A protein surface that mixes charged and greasy side chains poses an awkward chemical problem. A binder has to cover the hydrocarbon while offering something to every polar group it takes away from water. The site here, on an immunity 52 family protein from Gammaproteobacteria, was such a surface, with helices and a loop carrying lysines and arginines beside valines, leucine and isoleucine.

The target sequence: MRFEDGGALVAAIPDVKPIVIRVIQLAVELWPELDWCVLAPKDHYLRTKVFKDRQTVGWVGFCPHVLRAGDFPSADQLIDIPKRGTLIVSCPQVMDEGKRADVQRVAEIDIKLAELGYLPLFMN

The starting binder, a nanobody: QVQLQESGGGLVQPGGSLRLSCAASGSSFSEYNMGWYRQPPGKQREWVATILSTGLTFYADSVKGRFAISRDNAKNTVYLQMNDLKPEDTAVYYCNARYDYDESWGQGTQVTVSS

Backbone model:
Amino acid sequence: MRFEDGGALVAAIPDVKPIVIRVIQLAVELWPELDWCVLAPKDHYLRTKVFKDRQTVGWVGFCPHVLRAGDFPSADQLIDIPKRGTLIVSCPQVMDEGKRADVQRVAEIDIKLAELGYLPLFMN
Amino acid sequence: QVQLQESGGGLVQPGGSLRLSCAASGSSFSEYNMGWYRQPPGKQREWVATILSTGLTFYADSVKGRFAISRDNAKNTVYLQMNDLKPEDTAVYYCNARYDYDESWGQGTQVTVSS
């Protein structure tokens, strides 16, 4: 799951973060086969990803692994989803791919996930 | 579509240094994210380093602290400074450029680290 033209709409909704977290939690609970789910601005996929051929955590992403908070100091939140994995909130507010700080946070998380072997190839 | 040509590879002793260059032809170089990948003998191509159009740099753990990626937008060139080279750094090094949906690869330059 990724947003494209809806990214500006998501950014315009006040207090959108709890809504997004709940929507992704529900998707993960309702689809046991869901491997990876991310909400990110379209331009992040085109301009600010570190890896060309791998997934990204984006702003809010689901990773089907248990994660240790100490491994991800750049993440805003790690939310355990029991028996499923971890929901990663990279930035405290909607990710802005034009902000260096937001891009840096997402990149550091993606790099660490890749080092752990948890960042899938994008080709599927 | 940008065309890329790598240079600066060669034979070097362990502990030595090399500087790779990647010259880009085409417009809008400053908007491209640039990267270096390498393919060791008998292995799959692996990511080495990325420099975003914003200037942010990122490195694989295996090269962090030894390699430095940089860019010169006036010369349409990206560099990889490789220090403290080890035999496991032996590979063909490829330059990659990505902007929007456009992606280009260079032909590669051989780096061999051998005593």

All the structures and binding effects described here were computed, and none was measured. Residues are numbered sequentially along each chain, without an antibody numbering scheme. In each round a script made one swap in the parent, meaning the best design so far. The starting nanobody had no reliably modelled position on the target.

Round 1 swapped Leu56 to Phe in the binder's CDR2 loop, and the predicted hold on the target was weaker. Neither version settled into a trustworthy arrangement, so no contact could explain the difference. Leucine stayed.

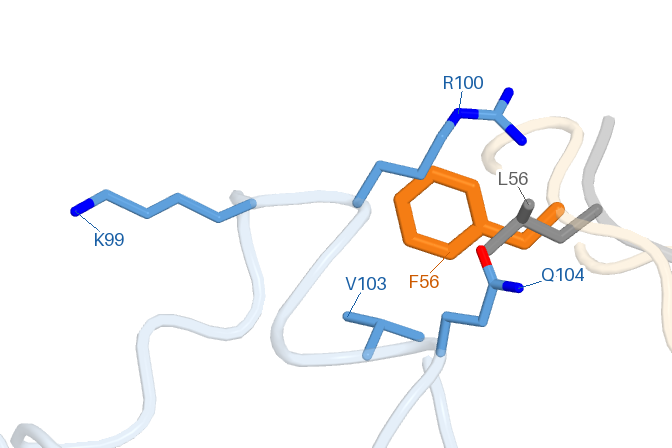
Leu56 to Phe near target Lys99, Arg100, Val103 and Gln104, with the old side chain in gray, the new one in orange and target residues in blue. Throughout, dashed lines are the polar contacts of just the one model drawn; the text goes by what most predictions agree on, which may be fewer bonds.

In round 2, the binder carrying Phe58 to Lys, also in CDR2, underperformed the parent in predicted binding. A flexible positive side chain had replaced an aromatic ring, but the docking was again too uncertain to show why that mattered. The swap was dropped.

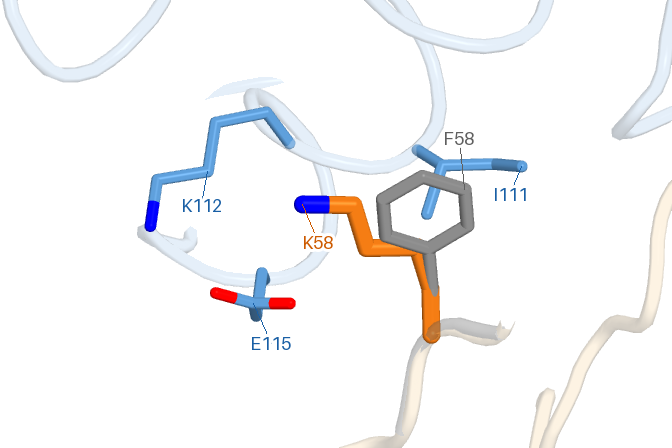
Phe58 to Lys near target Ile111, Lys112 and Glu115, with the old binder laid onto the new pose.

With Asn96 to Gln in round 3, at the base of CDR3, the modelled hold tightened greatly. The binder now had a well-defined position, yet Gln96 made no consistent contact with the target. The effect was probably indirect, perhaps through the longer amide side chain supporting a useful loop shape. This design became the parent.

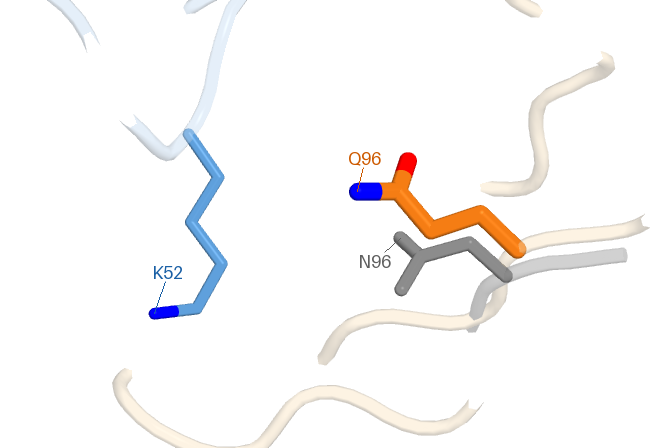
Asn96 to Gln, with target Lys52.

Round 4's change, Arg98 to Lys in CDR3, hurt predicted binding. The arginine had hydrogen-bonded to the backbone of target Lys49 and Val50 while resting against target Lys52. Lysine kept the Val50 bond and the packing but let go of Lys49. Nearby, binder Asp100 gained a backbone hydrogen bond to Lys52 and lost its salt bridge to target Arg47. Preserving the positive charge was evidently not enough, and arginine stayed.

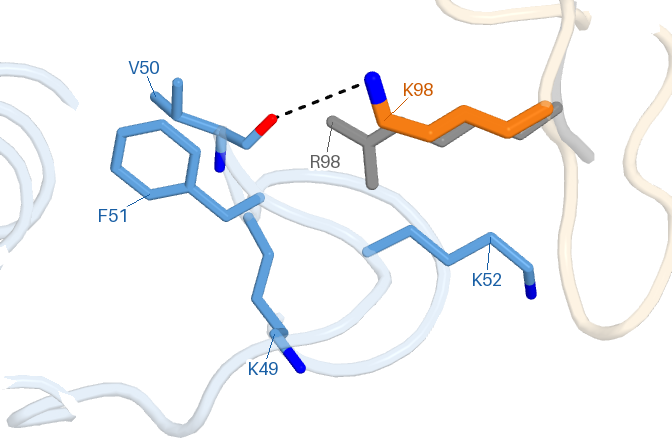
Arg98 to Lys beside target Lys49, Val50, Phe51 and Lys52.

In round 5's Phe58 to Leu variant, the computed hold was far weaker. The parent's ring lay against target Val50, Gln104, Ala107 and Ile111, connecting the target's loop with a helix. With leucine, the binder no longer docked convincingly. A smaller, branched side chain probably could not cover that broad patch, so phenylalanine was kept.

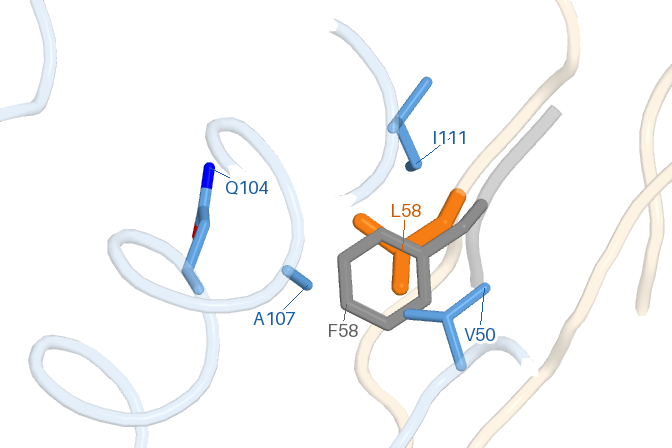
Phe58 to Leu with target Val50, Gln104, Ala107 and Ile111.

Round 6 put Arg98 to Leu in the binder, which was predicted to bind less well than the parent. Leucine still leaned on target Lys52, but its hydrocarbon side chain could not hydrogen-bond to the backbone of Lys49 or Val50. As with lysine, the loss of polar contact to this loop was the likely cost. The parent stood.

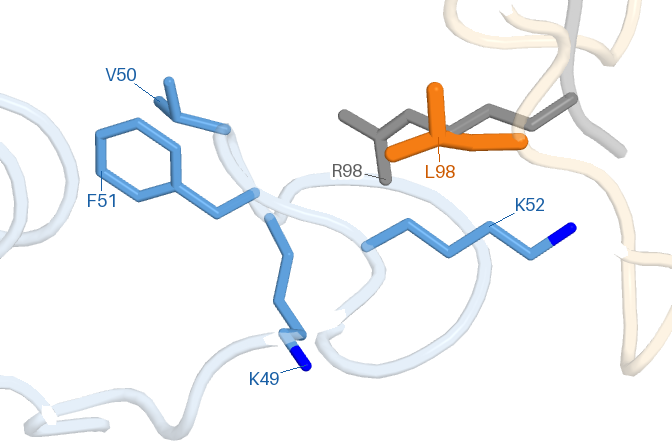
Arg98 to Leu next to target Lys49, Val50, Phe51 and Lys52.

With Asp100 to Glu in CDR3, the predicted hold tightened in round 7. The salt bridge to target Arg47 survived, and the new residue also packed against target Leu46 and made a backbone-to-backbone hydrogen bond with it. The extra methylene plausibly let the charge reach its partner while the main chain settled against the target. Elsewhere, binder Asp61 gained a backbone hydrogen bond to target Glu115. The swap was carried forward.

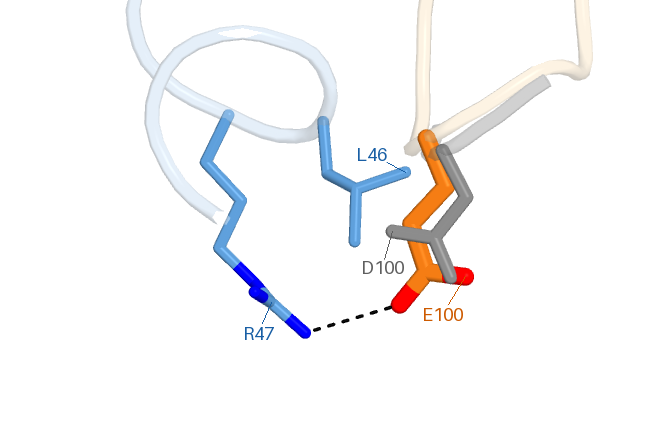
Asp100 to Glu with target Leu46 and Arg47.

The Glu103 to Ser change in round 8, also in CDR3, hurt modelled binding. Both side chains touched target Lys52, but serine gave up a negative charge that may have complemented the lysine even without a salt bridge. Binder Asp61 went from hydrogen-bonding with target Glu115 to simply touching it, and binder Tyr101 gained a hydrogen bond to target Glu4. Glutamate stayed.

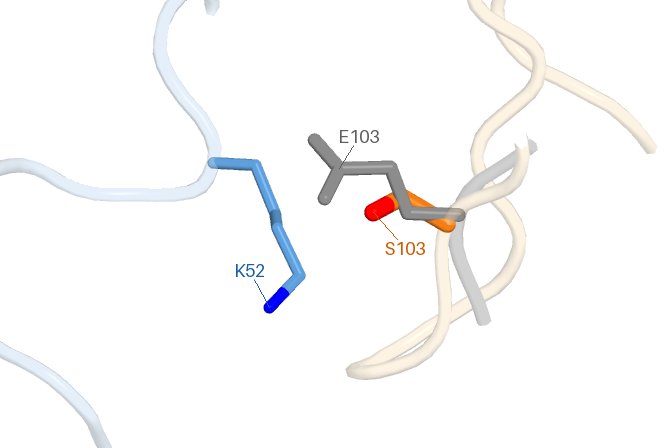
Glu103 to Ser beside target Lys52.

Round 9 revisited Leu56 to Phe on the current parent, and the variant's predicted hold was much weaker. This time there were contacts to read: leucine nestled against target Arg100 and Val103. With phenylalanine, the binder had no dependable placement. The larger, rigid ring may have fitted poorly where a branched side chain sat comfortably, and it was rejected again.

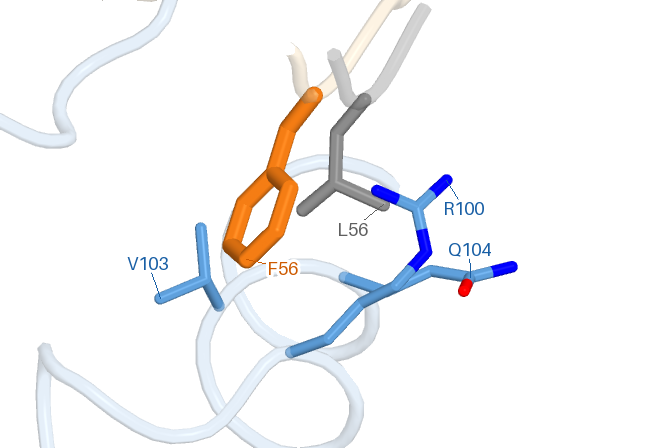
Leu56 to Phe with target Arg100, Val103 and Gln104.

In round 10, the binder with Glu100 to Tyr fell short of the parent in computed binding. Tyrosine lay against target Leu46 and Arg47, but both the salt bridge and the main-chain hydrogen bond were gone. Aromatic packing apparently could not repay those losses, so Glu100 remained.

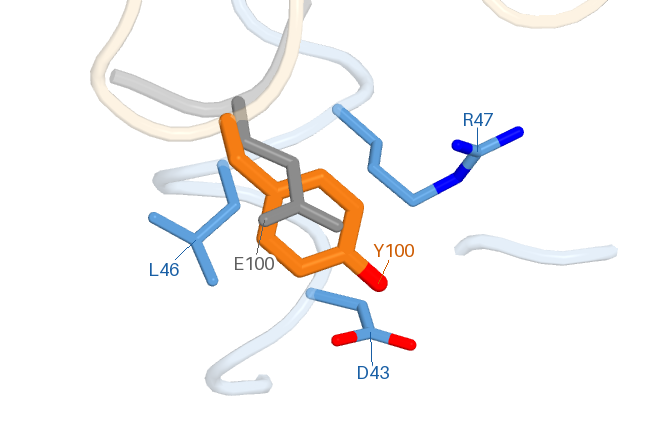
Glu100 to Tyr near target Asp43, Leu46 and Arg47.

With Leu56 to His in round 11, the modelled hold loosened sharply. Leucine's fit against target Arg100 and Val103 gave way to an uncertain docking. A polar ring had now fared poorly here along with a greasy one, suggesting that leucine's aliphatic shape mattered. The swap was discarded.

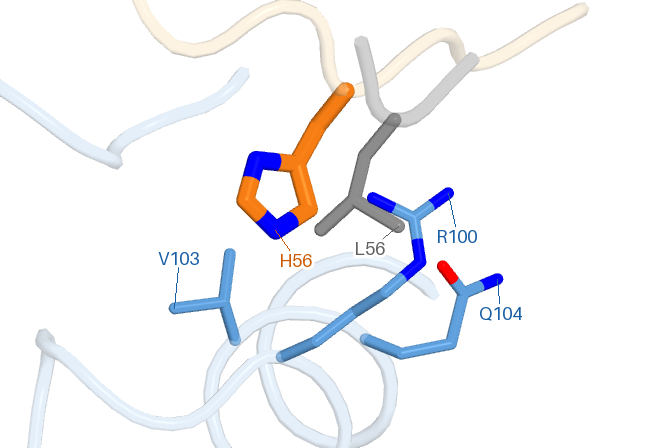
Leu56 to His with target Arg100, Val103 and Gln104.

Round 12's change, Asn33 to His in CDR1, hurt predicted binding badly. The asparagine had hydrogen-bonded to the backbone of target Arg47, and the variant had no reliable position at all. Histidine can form hydrogen bonds too, but its bulkier ring probably could not reproduce the small amide's geometry. Asparagine stayed.

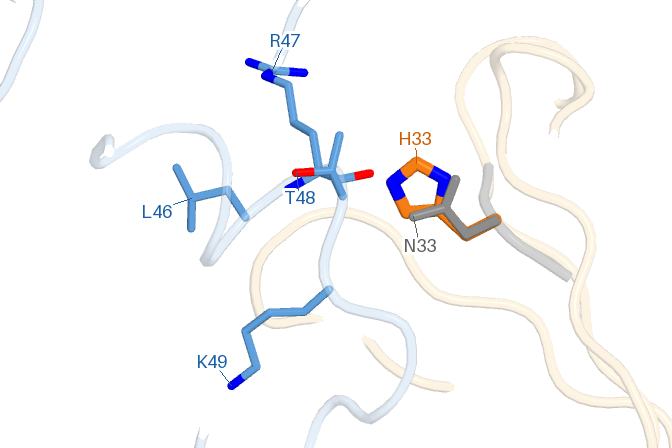
Asn33 to His near target Leu46, Arg47, Thr48 and Lys49.

Round 13 tried Phe58 to Leu again, now alongside Glu100, and the computed hold was again far weaker. The ring's contacts with target Val50, Gln104, Ala107 and Ile111 gave way to an unsettled complex. The gain in CDR3 had apparently not made this packing dispensable, and Phe58 was retained.

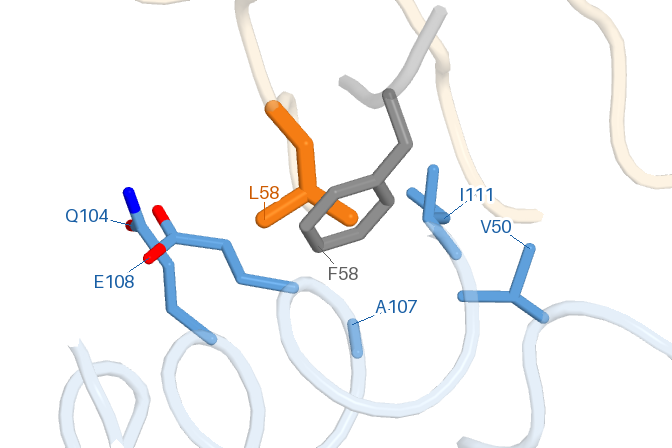
Phe58 to Leu among target Val50, Gln104, Ala107, Glu108 and Ile111.

In round 14, the binder bearing Glu103 to Trp was predicted to underperform the parent by a wide margin. Tryptophan touched target Lys52 just as glutamate had, so the contacts did not explain the drop. Since a small and a large neutral residue had both lost ground, the negative charge may have been useful. Glutamate was kept.

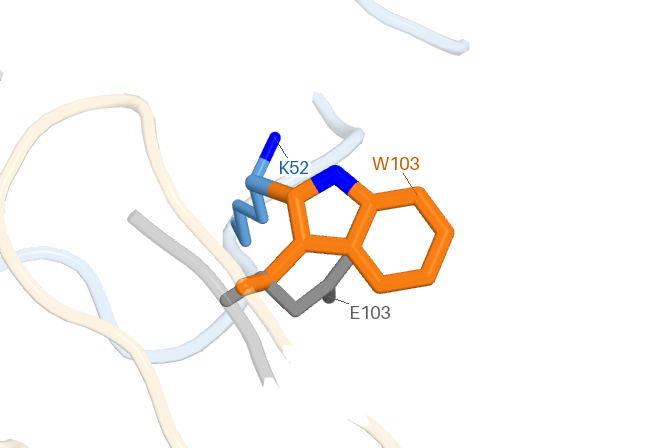
Glu103 to Trp beside target Lys52.

With Arg98 to Tyr in round 15, the predicted hold tightened. Unlike lysine and leucine, tyrosine preserved the hydrogen bonds to the backbone of both target Lys49 and Val50, along with the packing on Lys52. It may have helped to make those bonds from a stiffer, neutral side chain in such positive surroundings. Binder Thr50 also came to rest against target Val50, while binder Asp61 lost its backbone hydrogen bond to target Glu115. This became the new parent.

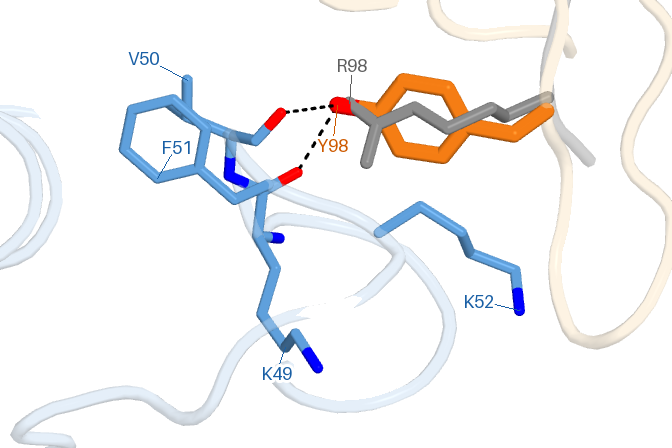
Arg98 to Tyr with target Lys49, Val50, Phe51 and Lys52.

The Asn33 to Leu change in round 16 did heavy damage to modelled binding. Leucine is close to asparagine in size, but its side chain could not make the hydrogen bond to target Arg47's backbone. The binder shifted, leaving Leu33 just grazing target Gln104 and Ile111, and binder Tyr98 lost its bond to target Val50. Together with the histidine result, this suggested that the amide helped set the whole binder in place. Asn33 stayed.

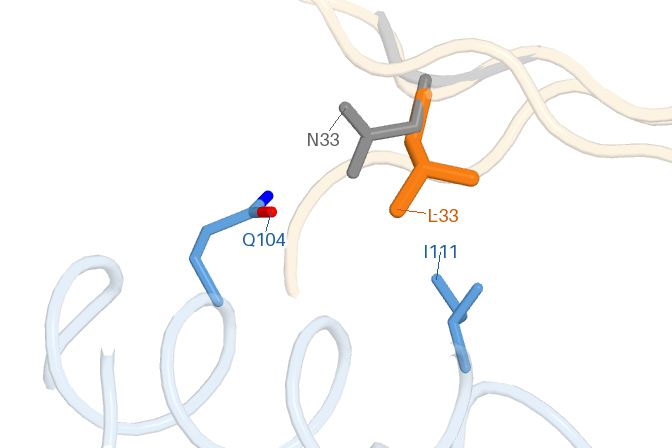
Asn33 to Leu near target Gln104 and Ile111, with the old binder laid onto the new pose.

In round 17's Asp102 to Tyr variant, the predicted hold was essentially unchanged. Either side chain at this CDR3 position only brushed target Lys52, which probably explains why such different chemistry mattered so little. The parent was kept.

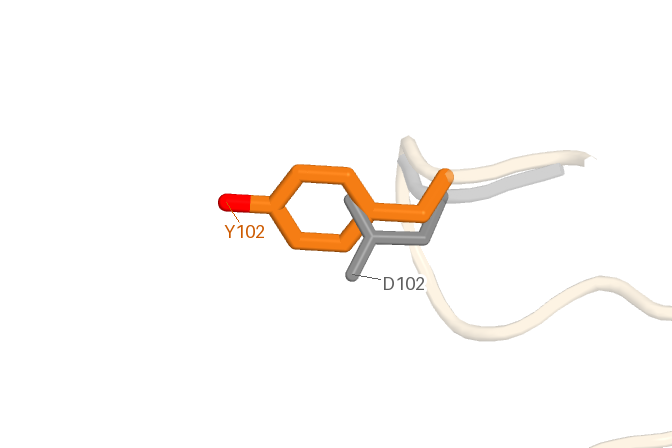
Asp102 to Tyr, with no target residue close enough to be drawn.

The best design overall came from round 15 and carried Asn96 to Gln, Asp100 to Glu and Arg98 to Tyr. It had a confidently modelled interface and far better predicted binding than the starting nanobody.

Its sequence: QVQLQESGGGLVQPGGSLRLSCAASGSSFSEYNMGWYRQPPGKQREWVATILSTGLTFYADSVKGRFAISRDNAKNTVYLQMNDLKPEDTAVYYCQAYYEYDESWGQGTQVTVSS

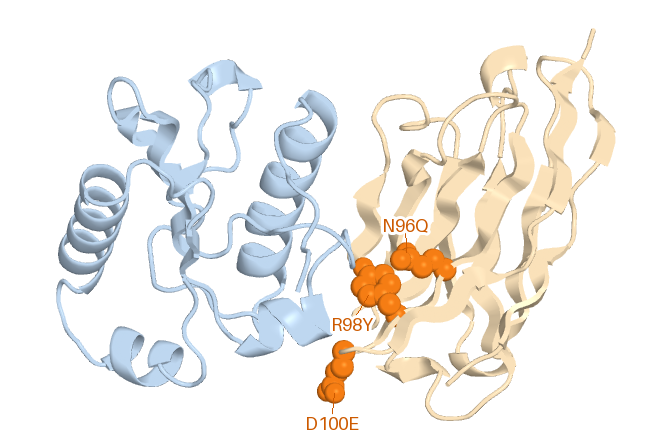
The whole final complex, with the target in pale blue, the binder in pale orange and the side chains that differ from the start as orange spheres.

What the predictions favored on this target was, first, well-placed polar groups along its exposed backbone. Binder position 33 preferred a small amide for the main chain of target Arg47. Position 98 needed to reach the backbone of both Lys49 and Val50, and neutral tyrosine did best. Position 100 favored glutamate, which paired with Arg47 while lying against Leu46. Less directly, the models preferred glutamine at 96 and glutamate at 103, near target Lys52, while position 102 tolerated tyrosine.

The greasy patches called for particular shapes: an aromatic Phe58 across target Val50, Gln104, Ala107 and Ile111, and an aliphatic Leu56 against target Arg100 and Val103. Other binder contacts went untested, including framework Trp47 on target Val50, Phe51 and Ile111, Tyr101 on target Leu46, and a backbone hydrogen bond from Thr54 to target Arg100. Binder Asp61 ended up close to the like charge of target Glu115, a possible liability. The predictions argued against rings at 56, leucine or lysine at 58, replacing the amide at 33, removing the acids at 100 or 103, and any side chain at 98 that gave up hydrogen bonds to the target's loop.